Scientist: The target is a DUF1232 domain-containing protein from Parabacteroides, possibly just one domain of it: MNTNRIEDVPFEEVHEIEKYGTYYSDNRLWKKIERVAKKVGATVLLPVFTLYYMLQDDKVSLQHKAYIVGALGYFILPIDLIPDGILPVIGFTDDIAVMTLVLKLVKDSITPEIKARANQRVAEVMGTDNV

The binder is a nanobody, numbered sequentially along its chain, and it starts as: QVQLVEYGGGSVQAGGYLRLSCVASGSGFRLYGLGWYRQAPGKERELVASIDPLDDINYADSVKGRFTISRDNAKNTVYLQMNSLKPEDTAVYYCAATQLFSDEPDYWGQGTQVTVSS

Structure prediction before any mutation:
Amino acid sequence: MNTNRIEDVPFEEVHEIEKYGTYYSDNRLWKKIERVAKKVGATVLLPVFTLYYMLQDDKVSLQHKAYIVGALGYFILPIDLIPDGILPVIGFTDDIAVMTLVLKLVKDSITPEIKARANQRVAEVMGTDNV
Amino acid sequence: QVQLVEYGGGSVQAGGYLRLSCVASGSGFRLYGLGWYRQAPGKERELVASIDPLDDINYADSVKGRFTISRDNAKNTVYLQMNSLKPEDTAVYYCAATQLFSDEPDYWGQGTQVTVSS
């Protein structure tokens, strides 16, 4: 009974996530991270960087990369619609659900190297020297 | 930081049932692995059931088919339904939370006593 239900996300079919890939760019991702990192913390940033480094991995399939780009594009939205200071109150419930769904789809391609790079990058963004 | 509070412990007769719940505080609940551990007197703490952020579920062999773990992300709550309870299930039950990709729990609840009598 380990069915991946998509009822917690704003779409009915997994492939619909791909349409959000049009919002992805490295520049937009880093700008979003700079804006929200201190408010969302390492717990939310870790899946973001995991997906990011999977995009750079030649062993991850093109279909999985399409899902990943979609999830990161969804995370970037809405870049200009959320006023500063509102994000902690509203939370990232939909973004977390979409990222978690894509992580489930691609989990067998998450290598120890990808996990280590993501963890290191989170530590750098959070400014913690002894993590 | 995550704080965890267990509810639902108590005493029941063998063959009975209990439902434990654990309410978590803090943001990002969906991104934690959640689990139930137990410790009987004189024994080491052992994993009973876990559900990770990617919904992989594990059970100790001794509880398979009798216990069910589930989570409600809207309520920041993880549950343990315990059916067909045996005296051997008597222990303090702890809720625990594990960060994504961590090998061991990072946060623990205070524990709740479960006592199963003949």
């Amino acid at each position: 009974m380990n069915t991946n239900r998509i009822e917690d996300v704003p779409f009915e079919e997994v492939h619909e996530i791909e349409k959000y890939g049009t919002y992805y760019s490295d520049n937009r991702l880093w700008k979003k991270i700079e804006r929200v990192a201190k408010k969302v913390g390492a717990t939310v940033l870790l899946p973001v960087f995991t997906l990011y480094y999977m995009l750079q991995d030649d062993k991850v399939s093109l279909q999985h990369k399409a899902y990943i780009v979609g999830a990161l594009g969804y995370f970037i939205l809405p870049i200009d619609l959320i006023p500063d200071g509102i994000l902690p109150v509203i939370g990232f419930t939909d973004d977390i659900a979409v990222m978690t769904l894509v992580l489930k789809l691609v989990k067998d391609s998450i290598t120890p190297e990808i996990k280590a790079r993501a963890n290191q990058r989170v530590a750098e963004v959070m400014g913690t020297d002894n993590v | 930081q995550v704080q965890l509070v267990e509810y639902g412990g108590g005493s029941v007769q063998a063959g009975g049932y209990l439902r434990l719940s654990c309410v978590a505080s803090g943001s990002g609940f969906r991104l934690y692995g959640l689990g139930w551990y137990r410790q009987a007197p004189g024994k080491e703490r052992e994993l009973v059931a876990s559900i990770d952020p990617l919904d992989d579920i594990n059970y100790a062999d001794s509880v398979k088919g009798r216990f069910t773990i589930s989570r409600d992300n809207a309520k920041n709550t993880v549950y343990l339904q315990m059916n067909s309870l045996k005296p051997e299930d008597t222990a303090v039950y702890y809720c625990a939370a594990t960060q994504l990709f961590s090998d061991e729990p990072d946060y623990w609840g205070q524990g709740t006593q479960v006592t199963v009598s003949s």

How does it sit?

Colleague: Its three CDR loops meet a mostly helical surface. In CDR1, Arg30 forms a salt bridge with the target's Asp8, Leu31 rests against Thr43, Val44, Pro47 and Ile96, and Tyr32 hydrogen-bonds to Thr43. In CDR2, Leu54, Asp55 and Asp56 face the target's Leu103, Lys104 and Lys107. In CDR3, Leu100 and Phe101 cover a patch around the target's Leu46. These structures and every change in binding are computed, with no measurement to confirm them.

Scientist: What does the substitution D55H do?

Colleague: Predicted affinity decreases sharply. The binder's Asp55 forms a salt bridge with the target's Lys104, and the histidine candidate has no reliable pose. Histidine lacks the negative charge, a likely cause. The starting design remains the template for further changes.

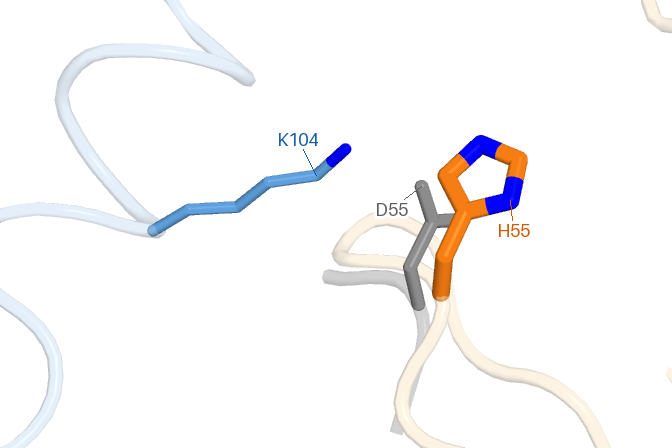
D55H is overlaid on the earlier pose beside Lys104, with the old side chain gray, the new one orange and target residues blue. Throughout, dashed lines are the polar contacts of just the one model drawn; the text follows the consensus of the predictions, so the two can differ.

Scientist: What about G28S, R30G and P53Y together?

Colleague: That candidate is predicted to bind much more weakly, and its placement is uncertain. Glycine removes the side chain that pairs with the target's Asp8 and leans on Ile96 and Ala97. Tyrosine adds bulk where Pro53 only grazes the target's Thr100 and Lys104, and serine replaces a glycine near Thr43. Their effects can't be separated.

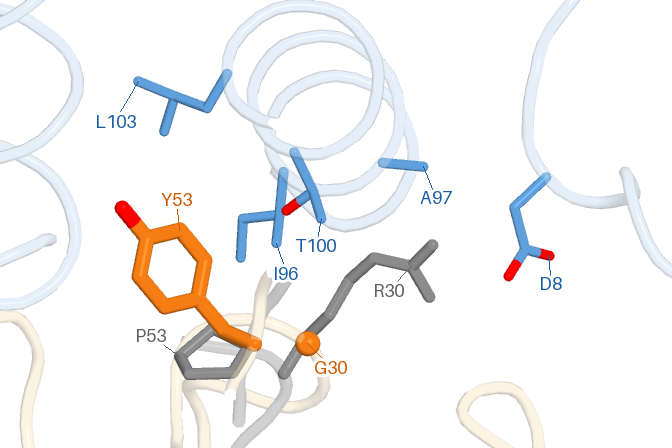
R30G and P53Y are shown with target residues Asp8, Ile96, Ala97, Thr100 and Leu103.

Scientist: And D56N?

Colleague: Predicted affinity decreases, and no dependable pose emerges. Asp56 makes a salt bridge with the target's Lys107. Asparagine is about the same size but neutral, which suggests that the charge matters.

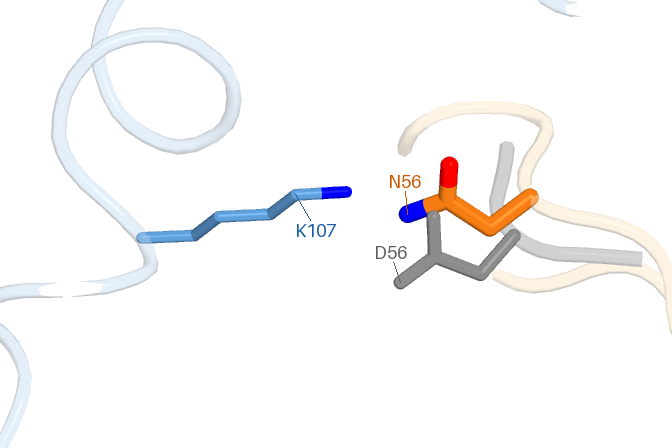
D56N is overlaid on the earlier pose next to the target's Lys107.

Scientist: How does the same exchange fare at the neighbor, D55N?

Colleague: It is predicted to bind far more weakly, again without a trustworthy pose. Asparagine can still form hydrogen bonds, but not the salt bridge to the target's Lys104. Together with the histidine result, this points to a need for negative charge here.

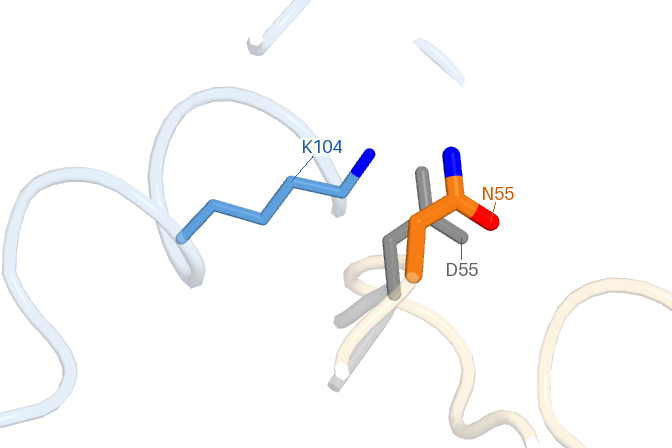
D55N is overlaid on the earlier pose next to the target's Lys104.

Scientist: What happens with G28Y?

Colleague: Predicted affinity increases. Gly28 in CDR1 hardly reaches the target's Thr43, whereas tyrosine lies against Val40, Thr43, Val44 and Ile96. The ring probably helps by covering a largely nonpolar surface that glycine leaves open. This candidate becomes the template.

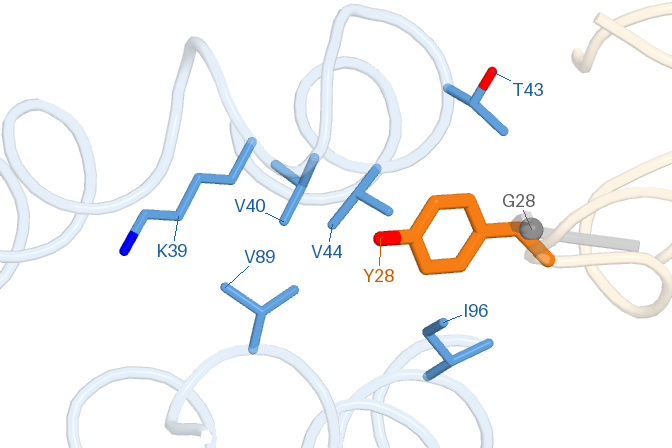
G28Y is shown with target residues including Val40, Thr43, Val44 and Ile96.

Scientist: Suppose R30K, D55T and F101I come together.

Colleague: There is a large decrease in predicted affinity, with no convincing pose. Lysine keeps the charge of Arg30, but threonine gives up the salt bridge to the target's Lys104. Isoleucine replaces the ring that contacts the target's Leu46, Thr50, Ile110 and Lys115. Losing Asp55 is a plausible cause, though the others may contribute.

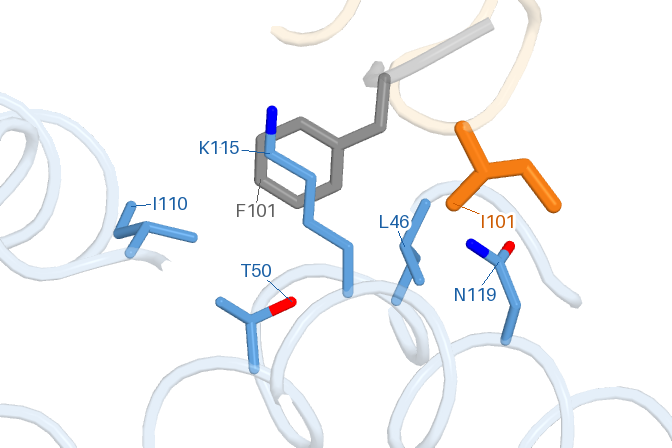
F101I is overlaid on the earlier pose among the target's Leu46, Thr50, Ile110, Lys115 and Asn119.

Scientist: And Y28F with D55T and L100F?

Colleague: This one is predicted to bind much more weakly and can't be placed with confidence. Position 28 loses its hydroxyl, a larger ring replaces the leucine resting on the target's Pro47, and the acid facing Lys104 is gone again. It fits the pattern at position 55, but says little about either phenylalanine.

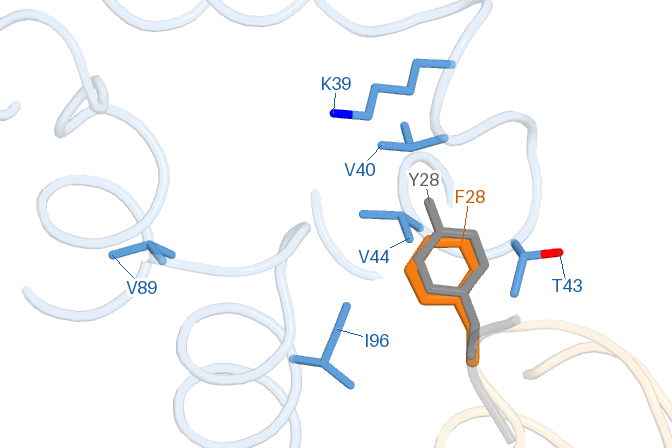
Y28F is shown with target residues including Val40, Thr43, Val44 and Ile96.

Scientist: What if Y28F is paired with F101Y?

Colleague: Predicted affinity decreases. Phe28 keeps the target's Val40, Val44 and Ile96 but loses Thr43. Tyr101 gains a hydrogen bond to the target's Thr50 and loses contact with Ile110. The new bond may not repay the lost packing, although either substitution could be responsible. The template still carries only G28Y.

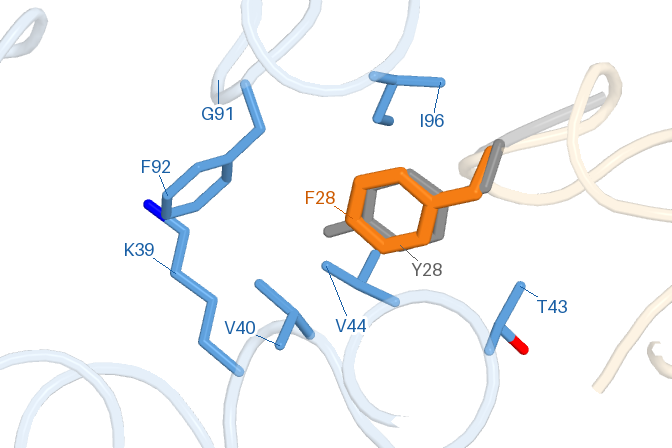
Y28F is shown near the target's Val40, Thr43, Val44, Phe92 and Ile96.

Scientist: How about R30Y and L54F?

Colleague: The pair is predicted to bind more weakly. Tyr30 trades the salt bridge with the target's Asp8 for hydrogen bonds to the backbone of Thr93 and Ala97, while still touching Ile96, Ala97 and Thr100. Phe54 meets the same target residues as leucine: Leu103, Lys104 and Lys107. The contacts don't settle which change costs more.

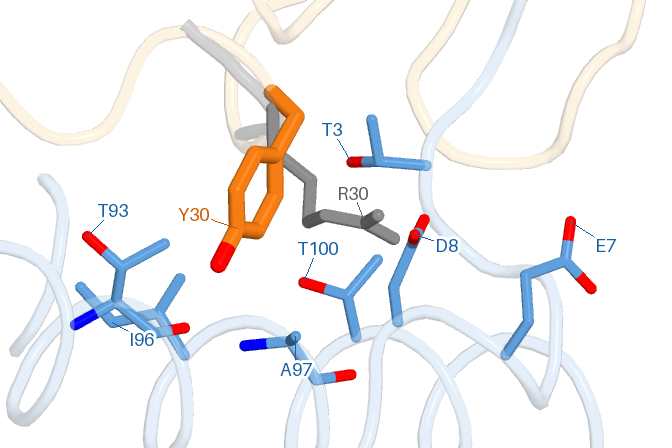
R30Y is shown with target residues including Asp8, Thr93, Ile96, Ala97 and Thr100.

Scientist: What comes of R30D, L31I and P53A?

Colleague: The candidate is predicted to bind more tightly, and all three substitutions enter the template. Asp30 loses the bridge to the target's Asp8 and only brushes the surface, so that bridge appears dispensable here. Ile31 keeps the target's Pro47 and Ile96, exchanging Thr43 and Val44 for Thr100. Ala53 stays as peripheral as proline.

Elsewhere, the binder's Tyr28 swaps Val40 for Phe92, its Leu54 gains a backbone hydrogen bond with Lys107, and its Gln99 hydrogen-bonds to Thr43. The loops may be settling into a better fit, but no single substitution can take the credit.

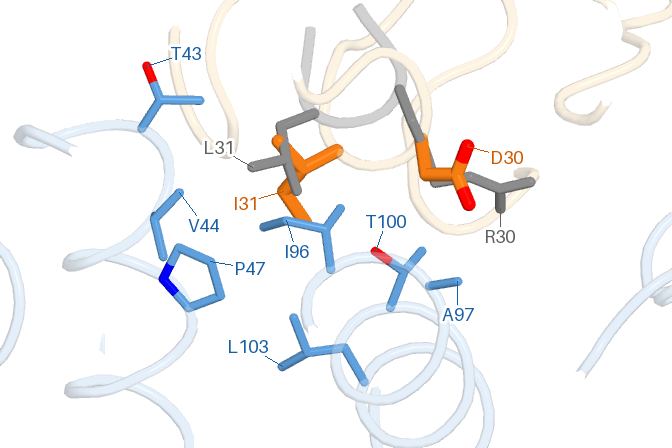
L31I and R30D are shown with target residues including Thr43, Val44, Pro47, Ile96, Ala97 and Thr100.

Scientist: From there, what do I31V and D55E do?

Colleague: They decrease predicted affinity. The smaller valine holds the target's Pro47 and Ile96 but no longer reaches Thr100. Glutamate preserves the salt bridge to Lys104, though it also lies near the target's negatively charged Glu7, as Asp55 does in some models. Lost packing or the longer acid could explain the result.

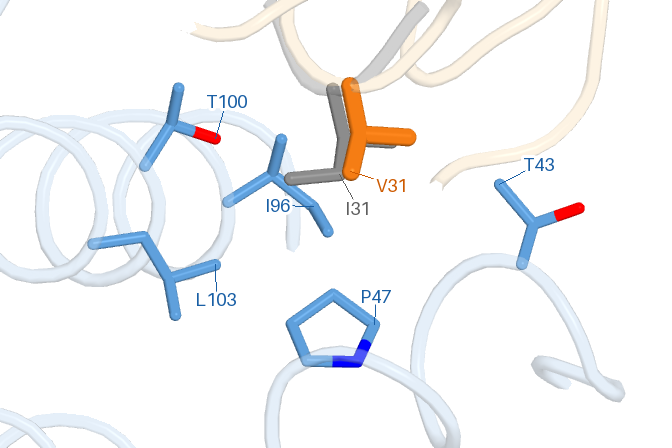
I31V is shown with the target's Thr43, Pro47, Ile96, Thr100 and Leu103.

Scientist: And I31Y alone?

Colleague: Predicted affinity decreases steeply. Tyrosine keeps isoleucine's partners on the target, adds Thr43 and Met99, and hydrogen-bonds to the backbone of Ile96. However, the binder's Tyr28 loses Phe92 and its Gln99 loses the bond to Thr43. The ring may be too bulky, gaining contacts while displacing other parts of the binder.

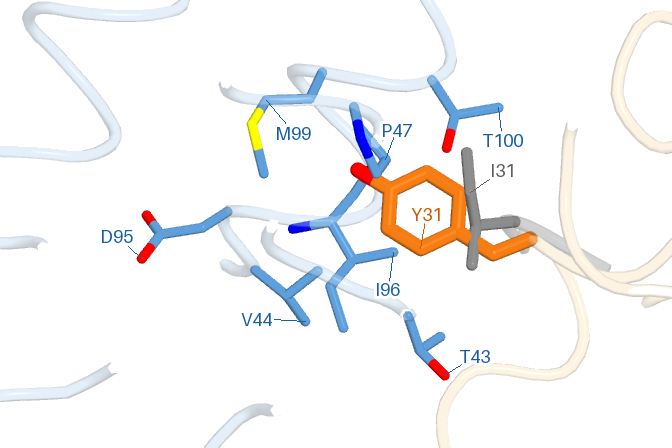
I31Y is shown with target residues including Thr43, Pro47, Ile96, Met99 and Thr100.

Scientist: What about S27I with L34M?

Colleague: Predicted affinity increases, and both join the template. Neither CDR1 position touches the target consistently, before or after, and the binder's Tyr28 and Gln99 even lose their contacts with Thr43. The contacts don't explain the gain. An effect on loop shape is possible, but that is conjecture.

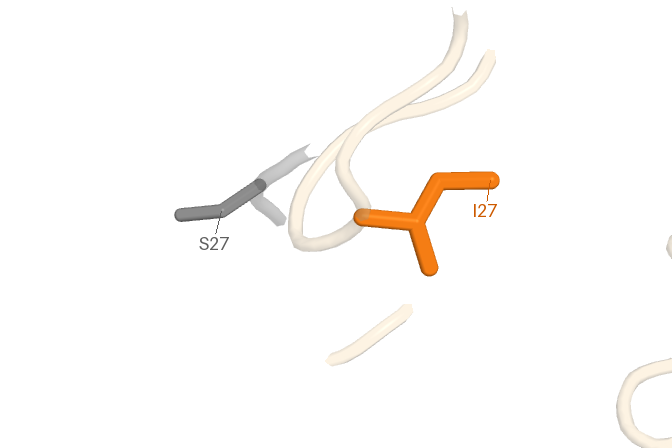
S27I is shown, with no target residue near enough to draw.

Scientist: How do Y32F, A53T and F101N fare?

Colleague: Together they are predicted to bind far more weakly. Without its hydroxyl, Phe32 loses the hydrogen bond to the target's Thr43 and scarcely touches it. Thr53 remains marginal. Asn101 makes hydrogen bonds with the target's Thr50 and Asn119 but gives up Leu46 and Ile110. The binder's Tyr28 also loses Val44, and its Asp55 stops packing against Lys104. As with Tyr101, new polar bonds seem not to offset lost packing, though position 101 isn't changed alone.

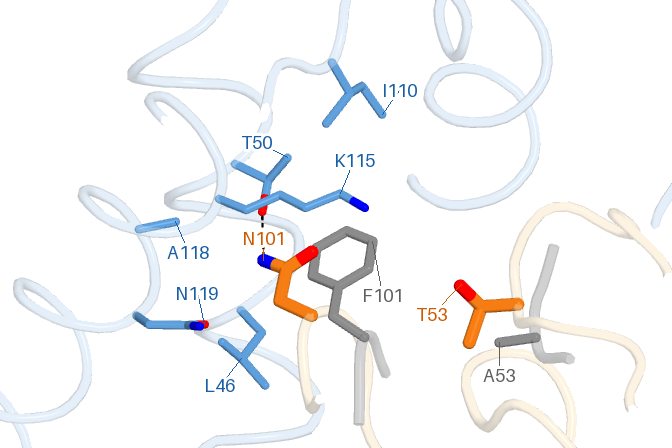
F101N and A53T are shown with target residues including Leu46, Thr50, Ile110, Lys115 and Asn119.

Scientist: And D30G with I31M?

Colleague: The decrease in predicted affinity is large. Gly30 retains only a faint contact with the target's Thr100. Met31 keeps isoleucine's partners and adds Thr43, which the binder's Tyr28 also regains. Farther away, the binder's Leu100 comes off Leu46 and Pro47, and Asp55 packs less against Lys104. Two more flexible residues in CDR1 might shift the whole binder.

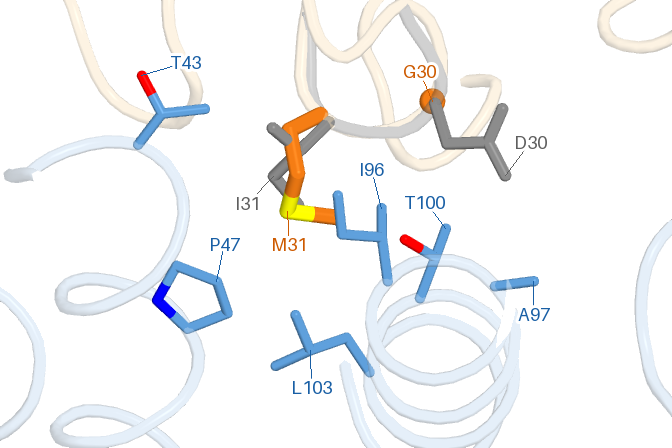
I31M and D30G are shown with target residues including Thr43, Pro47, Ile96, Ala97 and Thr100.

Scientist: What do I31D, Y32F and L54D give?

Colleague: A candidate predicted to bind much more weakly, with no reliable pose. One aspartate replaces the isoleucine against the target's Pro47, Ile96 and Thr100, and the other replaces the leucine lying along Leu103, Lys104 and Lys107. Phe32 also lacks the hydroxyl for Thr43. Burying charges against nonpolar surface is probably costly, even with lysines nearby, but the three effects are mixed.

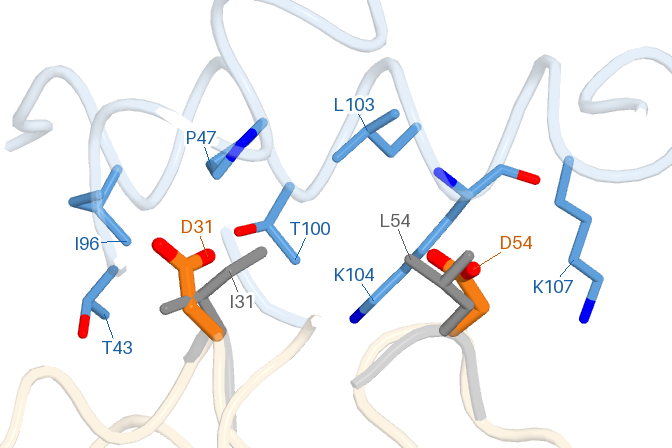
L54D and I31D are overlaid on the earlier pose with target residues including Pro47, Ile96, Thr100, Leu103, Lys104 and Lys107.

Scientist: Which design is best overall?

Colleague: The template carrying S27I, G28Y, R30D, L31I, L34M and P53A. It is predicted to bind far more tightly than the starting design, with a confidently modelled interface. Its sequence is: QVQLVEYGGGSVQAGGYLRLSCVASGIYFDIYGMGWYRQAPGKERELVASIDALDDINYADSVKGRFTISRDNAKNTVYLQMNSLKPEDTAVYYCAATQLFSDEPDYWGQGTQVTVSS

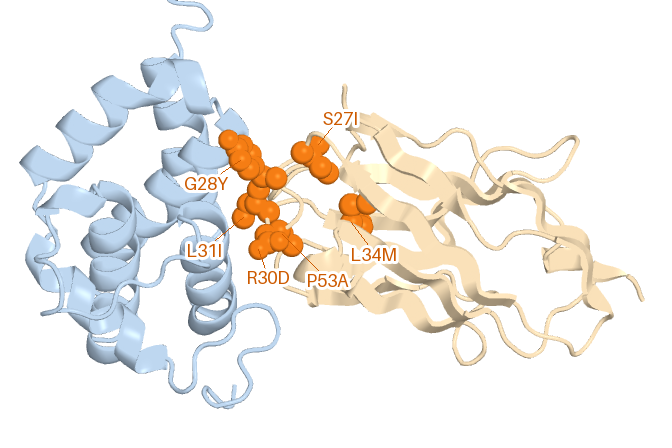
The final complex has the target in pale blue, the binder in pale orange and the side chains that differ from the start as orange spheres.

Scientist: So what does this target want from a binder?

Colleague: The predictions favor nonpolar packing alongside two salt bridges. In CDR1, they favor tyrosine at 28 over the target's Val44 and Ile96, a medium-sized branched residue such as isoleucine at 31 against Pro47, Ile96 and Thr100, and tyrosine at 32 bonding to Thr43. In CDR2, they favor leucine at 54 along the target's Leu103, with aspartates at 55 and 56 facing Lys104 and Lys107. In CDR3, the binder's Leu100 covers Leu46 and Pro47, while its Phe101 covers Leu46, Thr50, Ile110 and Lys115.

The clearest things to avoid are neutralizing Asp55 or Asp56 and putting a bulky tyrosine at 31. With less certainty, because those substitutions come in groups, the predictions also disfavor glycine at 30, charges at 31 and 54, removing the hydroxyl at 32, and trading the packing at 101 for hydrogen bonds.